A phenylalanine on one of the target's helices, with a lysine about a turn away and a strand nearby, marked the site addressed by this 69-residue minibinder. The target was a nucleotidyltransferase domain-containing protein from Bacillaceae. All structures and effects reported here were predicted by a structural model and, though plausible, have not been checked by experiment.

Target sequence: MIIELDSLIIFLQKNVRKIKEIIVPYSNLEIYLFGSILKKHSPNDIDLLVIYDDPSLIDEMIVFKRQLEKKFNEFFFIKLHISMATKFEIDEINFLKKINYYLKIEL

Starting binder: MSPAEEAEKEFEKIMEETDGDREEAKEKVKELMEEKGVRDPRLEDMVDGYGNPSMLEIVLFRFFRRLRQ

In silico complex, binder last:
Amino acid sequence: MIIELDSLIIFLQKNVRKIKEIIVPYSNLEIYLFGSILKKHSPNDIDLLVIYDDPSLIDEMIVFKRQLEKKFNEFFFIKLHISMATKFEIDEINFLKKINYYLKIEL
Amino acid sequence: MSPAEEAEKEFEKIMEETDGDREEAKEKVKELMEEKGVRDPRLEDMVDGYGNPSMLEIVLFRFFRRLRQ
């Protein structure tokens, strides 16, 4: 299945905003696409990085991930891999510098 | 050595030993956690759930921070 990147971006912006307001309304989230979706016209999967600020919100973030996956699976047949980490963790290992290509999704 | 430096070194070692094989790398990370006595279901779920092997470095960072507590 071929997925249109613009359609994916619009879907993520809309649904992340909705789910965030319900599950983690006060958290600042940063969302990045990375991996093969940015390198290939026909990727096998989609890698999404969700960065949150407060490590005490991990249980809420698990609910956020499940809700986003559920909504995604209603519209797409490609596998979505959602990886979550705190801003502190991302900064400490310089993760964004270590991945080759990424696209920030403006919320 | 900081937990971030330990995670980077261990990640590079595992990727070299497994020649980049995703499933072998995941198994190596799980073996390391068991060896050091870390039983954390959230870390194990993270290892199993990654589609991109670079996320294993974040798992290792959390693991090494846990060991210092």
């Amino acid at each position: 299945m071929i997925i249109e990147l613009d359609s994916l971006i619009i879907f993520l912006q809309k649904n992340v905003r909705k789910i965030k307001e319900i599950i983690v309304p006060y958290s600042n989230l940063e969302i990045y696409l990375f991996g093969s979706i940015l390198k290939k016209h026909s990727p096998n999967d989609i890698d999404l990085l969700v960065i949150y600020d407060d490590p005490s919100l991990i249980d809420e973030m698990i609910v956020f991930k499940r809700q986003l996956e559920k909504k995604f699976n209603e519209f797409f047949f490609i596998k979505l891999h959602i990886s979550m980490a705190t801003k502190f963790e991302i900064d400490e290992i310089n993760f964004l510098k270590k991945i080759n290509y990424y696209l920030k999704i403006e919320l | 050595m900081s937990p971030a430096e330990e995670a980077e070194k261990e990640f590079e070692k595992i990727m070299e030993e497994t020649d980049g094989d995703r499933e072998e790398a995941k198994e190596k990370v799980k073996e390391l956690m068991e060896e050091k006595g870390v039983r954390d279901p959230r870390l194990e779920d993270m290892v199993d759930g990654y589609g991109n092997p670079s996320m294993l470095e974040i798992v290792l960072f959390r693991f090494f921070r846990r060991l210092r507590q």

At the start, the binder's fourth helix supplied most of the interface. Its S54, M55 and I58 surrounded that phenylalanine, target F95, while F61, R62 and R65 met the target helix carrying F88 and E89. Binder E8 and E57 formed salt bridges with target K98, and binder R42 formed one with target D59. Each candidate was made from, and compared with, the best design up to that point, called the parent.

The first candidate combined M55Q and I58Y in helix 4, and predicted affinity decreased sharply. The methionine had rested against target F34, L49, S83 and F95, and the isoleucine against A85, I93 and F95. The candidate could not be placed reliably, so its new contacts were unknown. A polar amide and a bulky ring may have fitted this largely hydrophobic patch poorly, but neither swap was tested alone.

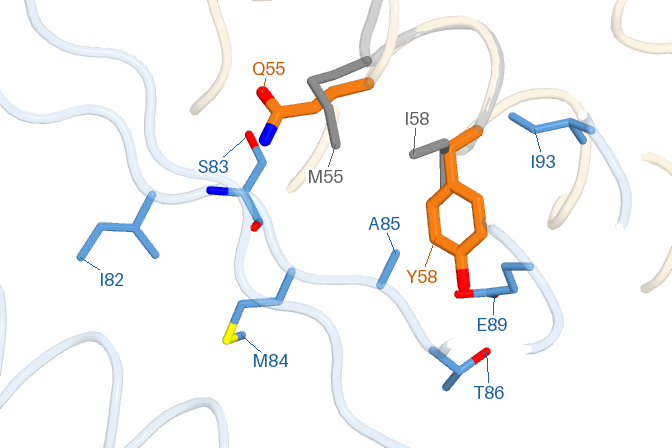
Binder M55Q and I58Y laid onto the parent's pose, with old side chains gray, new ones orange and target residues, including S83, A85 and I93, blue. In every panel, a dashed line is a polar contact in that particular model; the text counts only contacts that most of the models share.

Swapping R66L and R68K, near the end of helix 4, left predicted affinity about the same. Neither binder position held a lasting contact with the target before or after, which probably explained why losing a positive charge mattered so little. The starting design remained the parent.

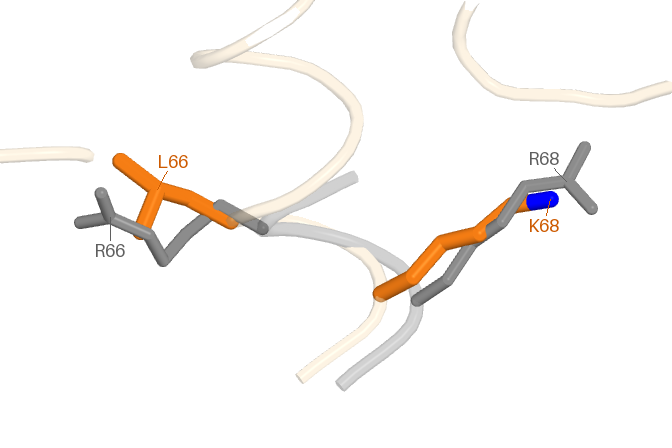
Binder R66L and R68K, with no target residue near enough to draw.

With S54L and F61E, both in helix 4, the modelled interaction became much weaker. Binder S54 had touched target F95, and the F61 ring had lain across target F88, E89, E92 and I93. No dependable pose emerged for the candidate. Replacing that ring with a negative charge beside two target glutamates was a plausible cause, although the leucine could also have contributed.

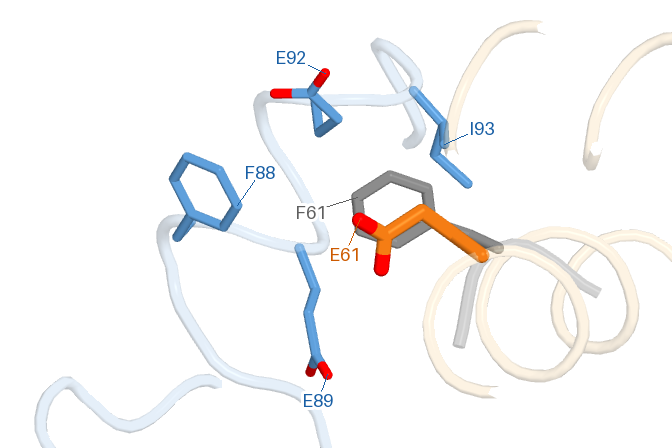
Binder F61E beside target F88, E89, E92 and I93.

E57Y and F61R, on the same helix, decreased predicted affinity. These swaps removed the carboxylate that had paired with target K98 and the ring that had covered the surface around target F88 and I93. The binding geometry became uncertain. Arginine might have complemented the nearby target glutamates, but any such benefit apparently fell short of what the pair gave up.

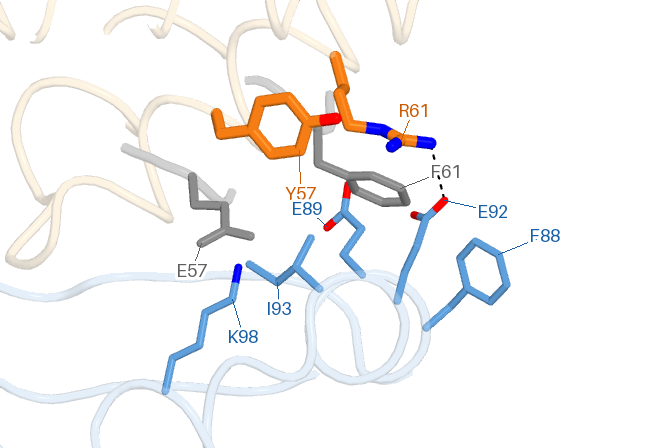
Binder E57Y and F61R with target F88, E89, E92, I93 and K98.

In helix 1, A4S and E8Q made no appreciable difference to the modelled interaction. Serine, like the alanine before it, only grazed target E92 and I93. Glutamine stayed just within reach of target K98 but could not form the salt bridge. That bridge seemed dispensable here, perhaps because binder E57 also paired with the lysine.

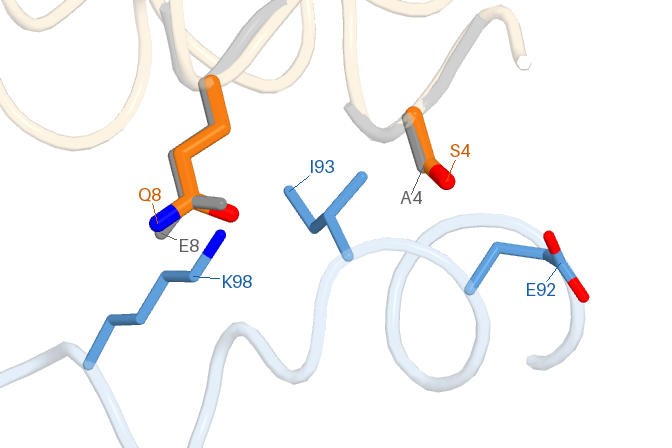
Binder A4S and E8Q with target E92, I93 and K98.

The next candidate carried G51Q, in the loop before helix 4, along with F61Y, and predicted affinity held level. Glutamine settled against target H81, which glycine had hardly reached. Tyrosine kept the contacts with target E89, E92 and I93 but lost F88, and the packing of binder I58 on target A85 and of binder R62 on target E89 also lapsed. A second kind of aromatic ring appeared tolerable at 61, though gains and losses may have cancelled.

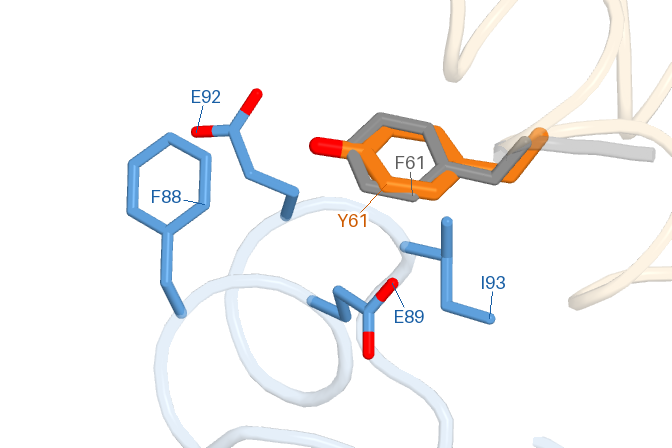
Binder F61Y beside target F88, E89, E92 and I93.

G49E, a single swap at the end of helix 3, greatly increased predicted affinity. The contacts did not explain this, since glutamate and glycine both merely brushed target H81. Glutamate favors a helix more than glycine does, so it may have steadied the binder, or its charge may have acted at longer range. This candidate became the parent.

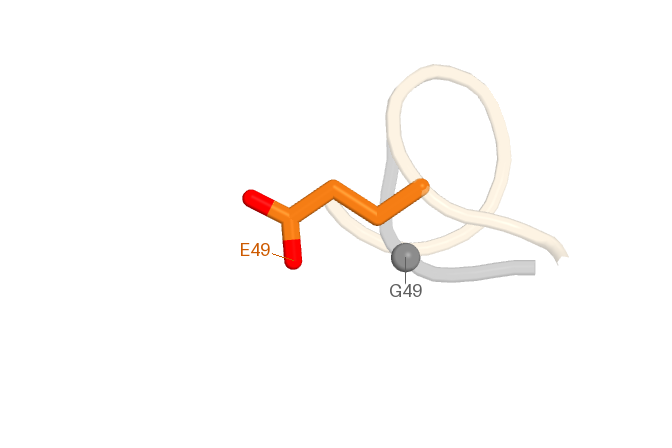
Binder G49E, with no target residue close enough to appear.

Changing the side-chain branching with I58L in helix 4 left the modelled interaction about as strong as before. Isoleucine had lain against target I93 and F95, whereas leucine met E89 and I93, and binder F61 lost touch with target F88. A hydrophobic residue of equal size seemed acceptable, but the swap was not kept.

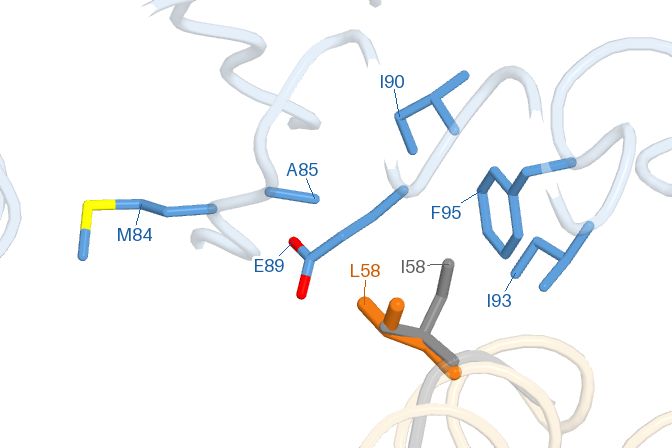
Binder I58L among target residues including A85, E89, I93 and F95.

With D45N in helix 3 and V59I in helix 4, the modelled interaction grew stronger. Neither binder position engaged the target steadily in either form. However, N52 in the binder's loop gained a hydrogen bond and packing with target D47, suggesting an indirect effect on how the loop sat. The two swaps could not be credited separately, and both were carried forward.

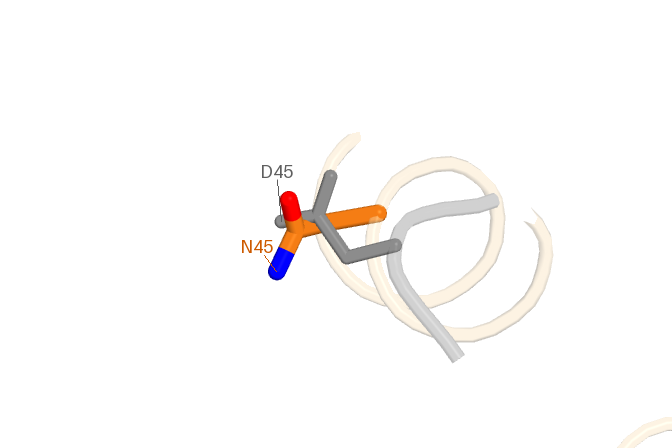
Binder D45N, with no target residue within drawing range.

When E8K in helix 1 was paired with V38A in a loop, predicted affinity fell steeply. Binder position 8 lost its salt bridge to target K98, and binder N52 lost its hold on target D47. Position 38 had no stable target contact either way. Since neutral glutamine had been tolerated at 8 in an earlier candidate, repulsion between the lysines was one possible cause, and loosening of the binder's fold by the smaller alanine was another.

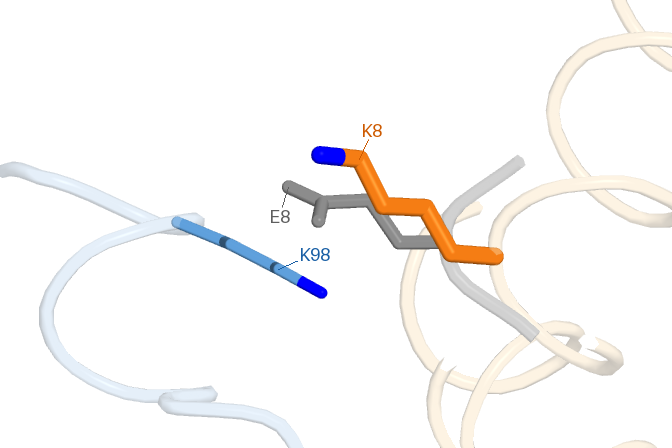
Binder E8K and target K98.

S54R and M55E, neighbors at the start of helix 4, increased predicted affinity. Where serine had touched only target F95, the long arginine side chain lay along F95, K98 and I99. Glutamate gave up methionine's contact with target F95 but stayed against S83 and added a hydrogen bond to it. Binder I58 meanwhile slipped off target I93. The wider reach and new hydrogen bond presumably outweighed these losses, and the pair entered the parent together.

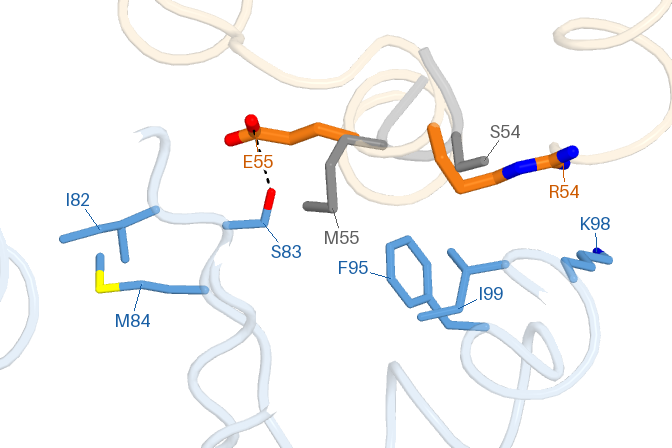
Binder S54R and M55E with target residues including S83, F95, K98 and I99.

Adding a hydroxyl through F11Y in helix 1 brought no real change in predicted affinity. Neither ring made a persistent contact with the target. Binder R65 came away from target F88 at no evident cost, which suggested that this contact was a minor one. The parent was retained.

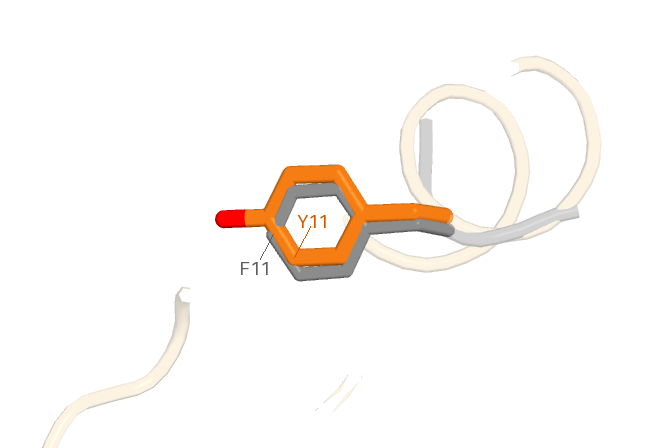
Binder F11Y, with no target residue close enough to show.

A candidate with E27R in helix 2 and Y50F in the loop roughly matched the parent in modelled strength. Binder Y50 had touched target S83 in the starting design, but by now neither swapped position had a consistent partner, and the new residues found none. Binder R54 came close to the like charge of target K98, without a clear net penalty. Neither swap was adopted.

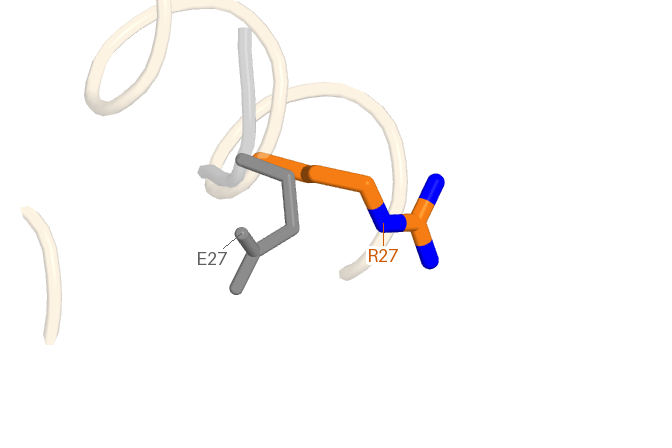
Binder E27R, with no target residue near enough to include.

Replacing two arginines, through R42Y in helix 3 and R62S in helix 4, weakened the modelled interaction. Tyrosine still touched target I58 but lost target I62 and the salt bridge to D59. Serine hydrogen-bonded to target E89, where arginine had provided packing and a salt bridge as well as a hydrogen bond to the backbone of target M84. Binder I58 regained target I93, but this apparently could not offset the loss of two charge pairs.

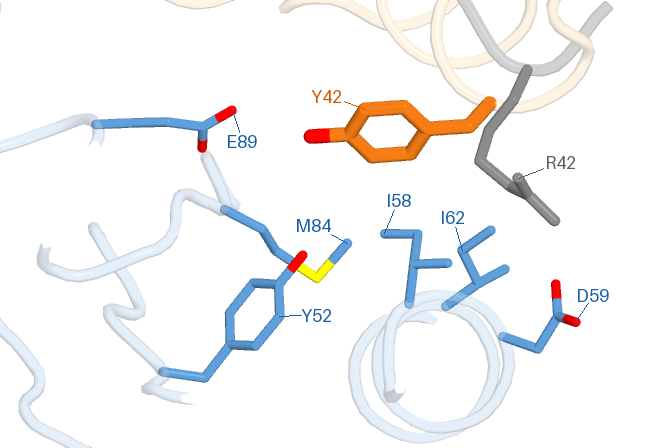
Binder R42Y with target residues including I58, D59 and I62.

R42F and E55Y placed aromatic rings on helices 3 and 4, and predicted affinity went down. Phenylalanine kept only target I62, giving up target I58 and the D59 salt bridge. Tyrosine lay against target S83 and M84, trading the hydrogen bond with S83 for one with the M84 backbone. Binder E57 and I58 both picked up target I93. The added packing seemed a poor exchange for the polar pairings, though either swap could have been responsible.

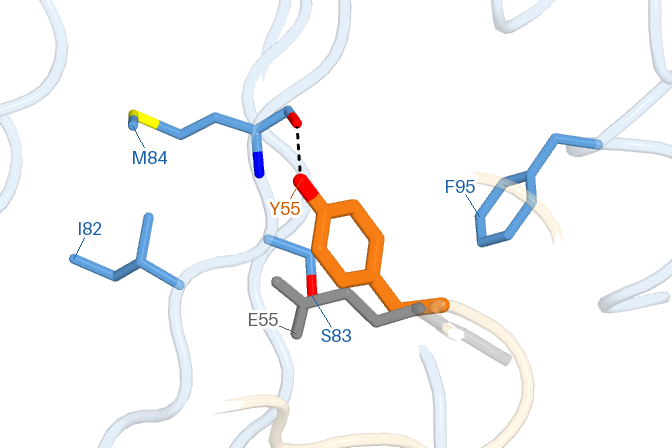
Binder E55Y with target I82, S83, M84 and F95.

Two charge reversals, K9E in helix 1 and E27R in helix 2, left predicted affinity essentially unchanged. Neither binder position had a regular partner on the target with either charge, and the net charge stayed the same, which probably accounted for the result. The parent stood.

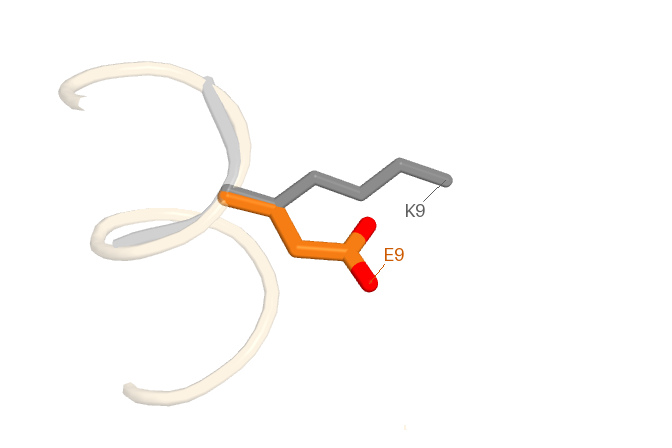
Binder K9E, with no target residue close enough to draw.

Together, G51T in the loop and E55N in helix 4 made the modelled interaction far weaker. Threonine gained packing and a hydrogen bond with target H81, which glycine had scarcely touched. The shorter, neutral asparagine remained against target S83 but no longer hydrogen-bonded to it. Binder N52 also lost its packing on target D47, as did binder R65 on target F88. The cost may have come from the missing bond to S83, or from a branched residue straining a loop position that had earlier accepted glutamine.

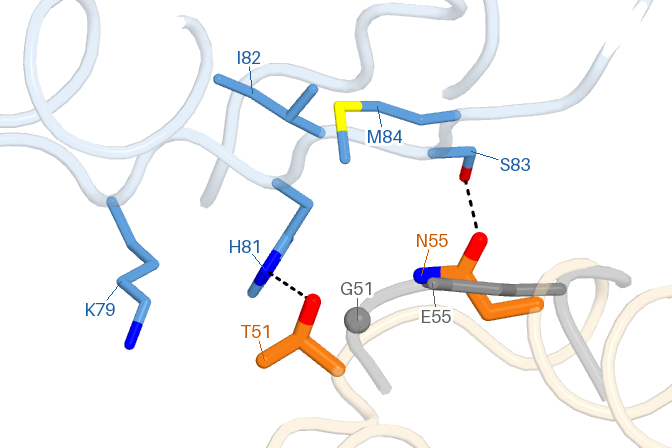
Binder G51T and E55N with target residues including H81, S83 and M84.

The best design overall carried D45N, G49E, S54R, M55E and V59I, and its predicted affinity was far above that of the starting binder. Its confidently modelled interface included a salt bridge from binder E49 to target R66, which had not been apparent when that swap was first made.

Final binder: MSPAEEAEKEFEKIMEETDGDREEAKEKVKELMEEKGVRDPRLENMVDEYGNPRELEIILFRFFRRLRQ

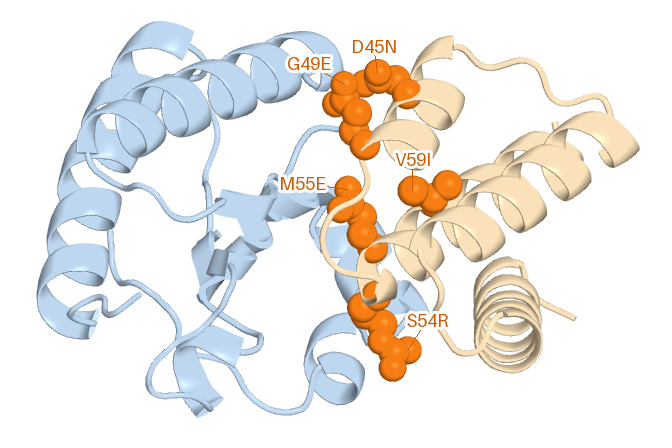
The whole final complex, with the target pale blue, the binder pale orange and the side chains that differ from the start as orange spheres.

Overall, the predictions favored a binder anchored by helix 4, with an aliphatic residue at 58 near target A85 and F95 and an aromatic ring at 61 over target E89, E92 and I93. Around these they favored complementary charges: arginines at 42 and 62 for target D59 and E89, and glutamates at 49 and 57 for target R66 and K98. Arginine at 54 along target F95 and glutamate at 55 bonded to target S83 were favored as a pair, with binder N52 reaching target D47. The changes to avoid, each seen only alongside another swap, were a charge at 61, tyrosine at 58, lysine at 8, rings at 42, serine at 62, and glutamine, asparagine or tyrosine at 55.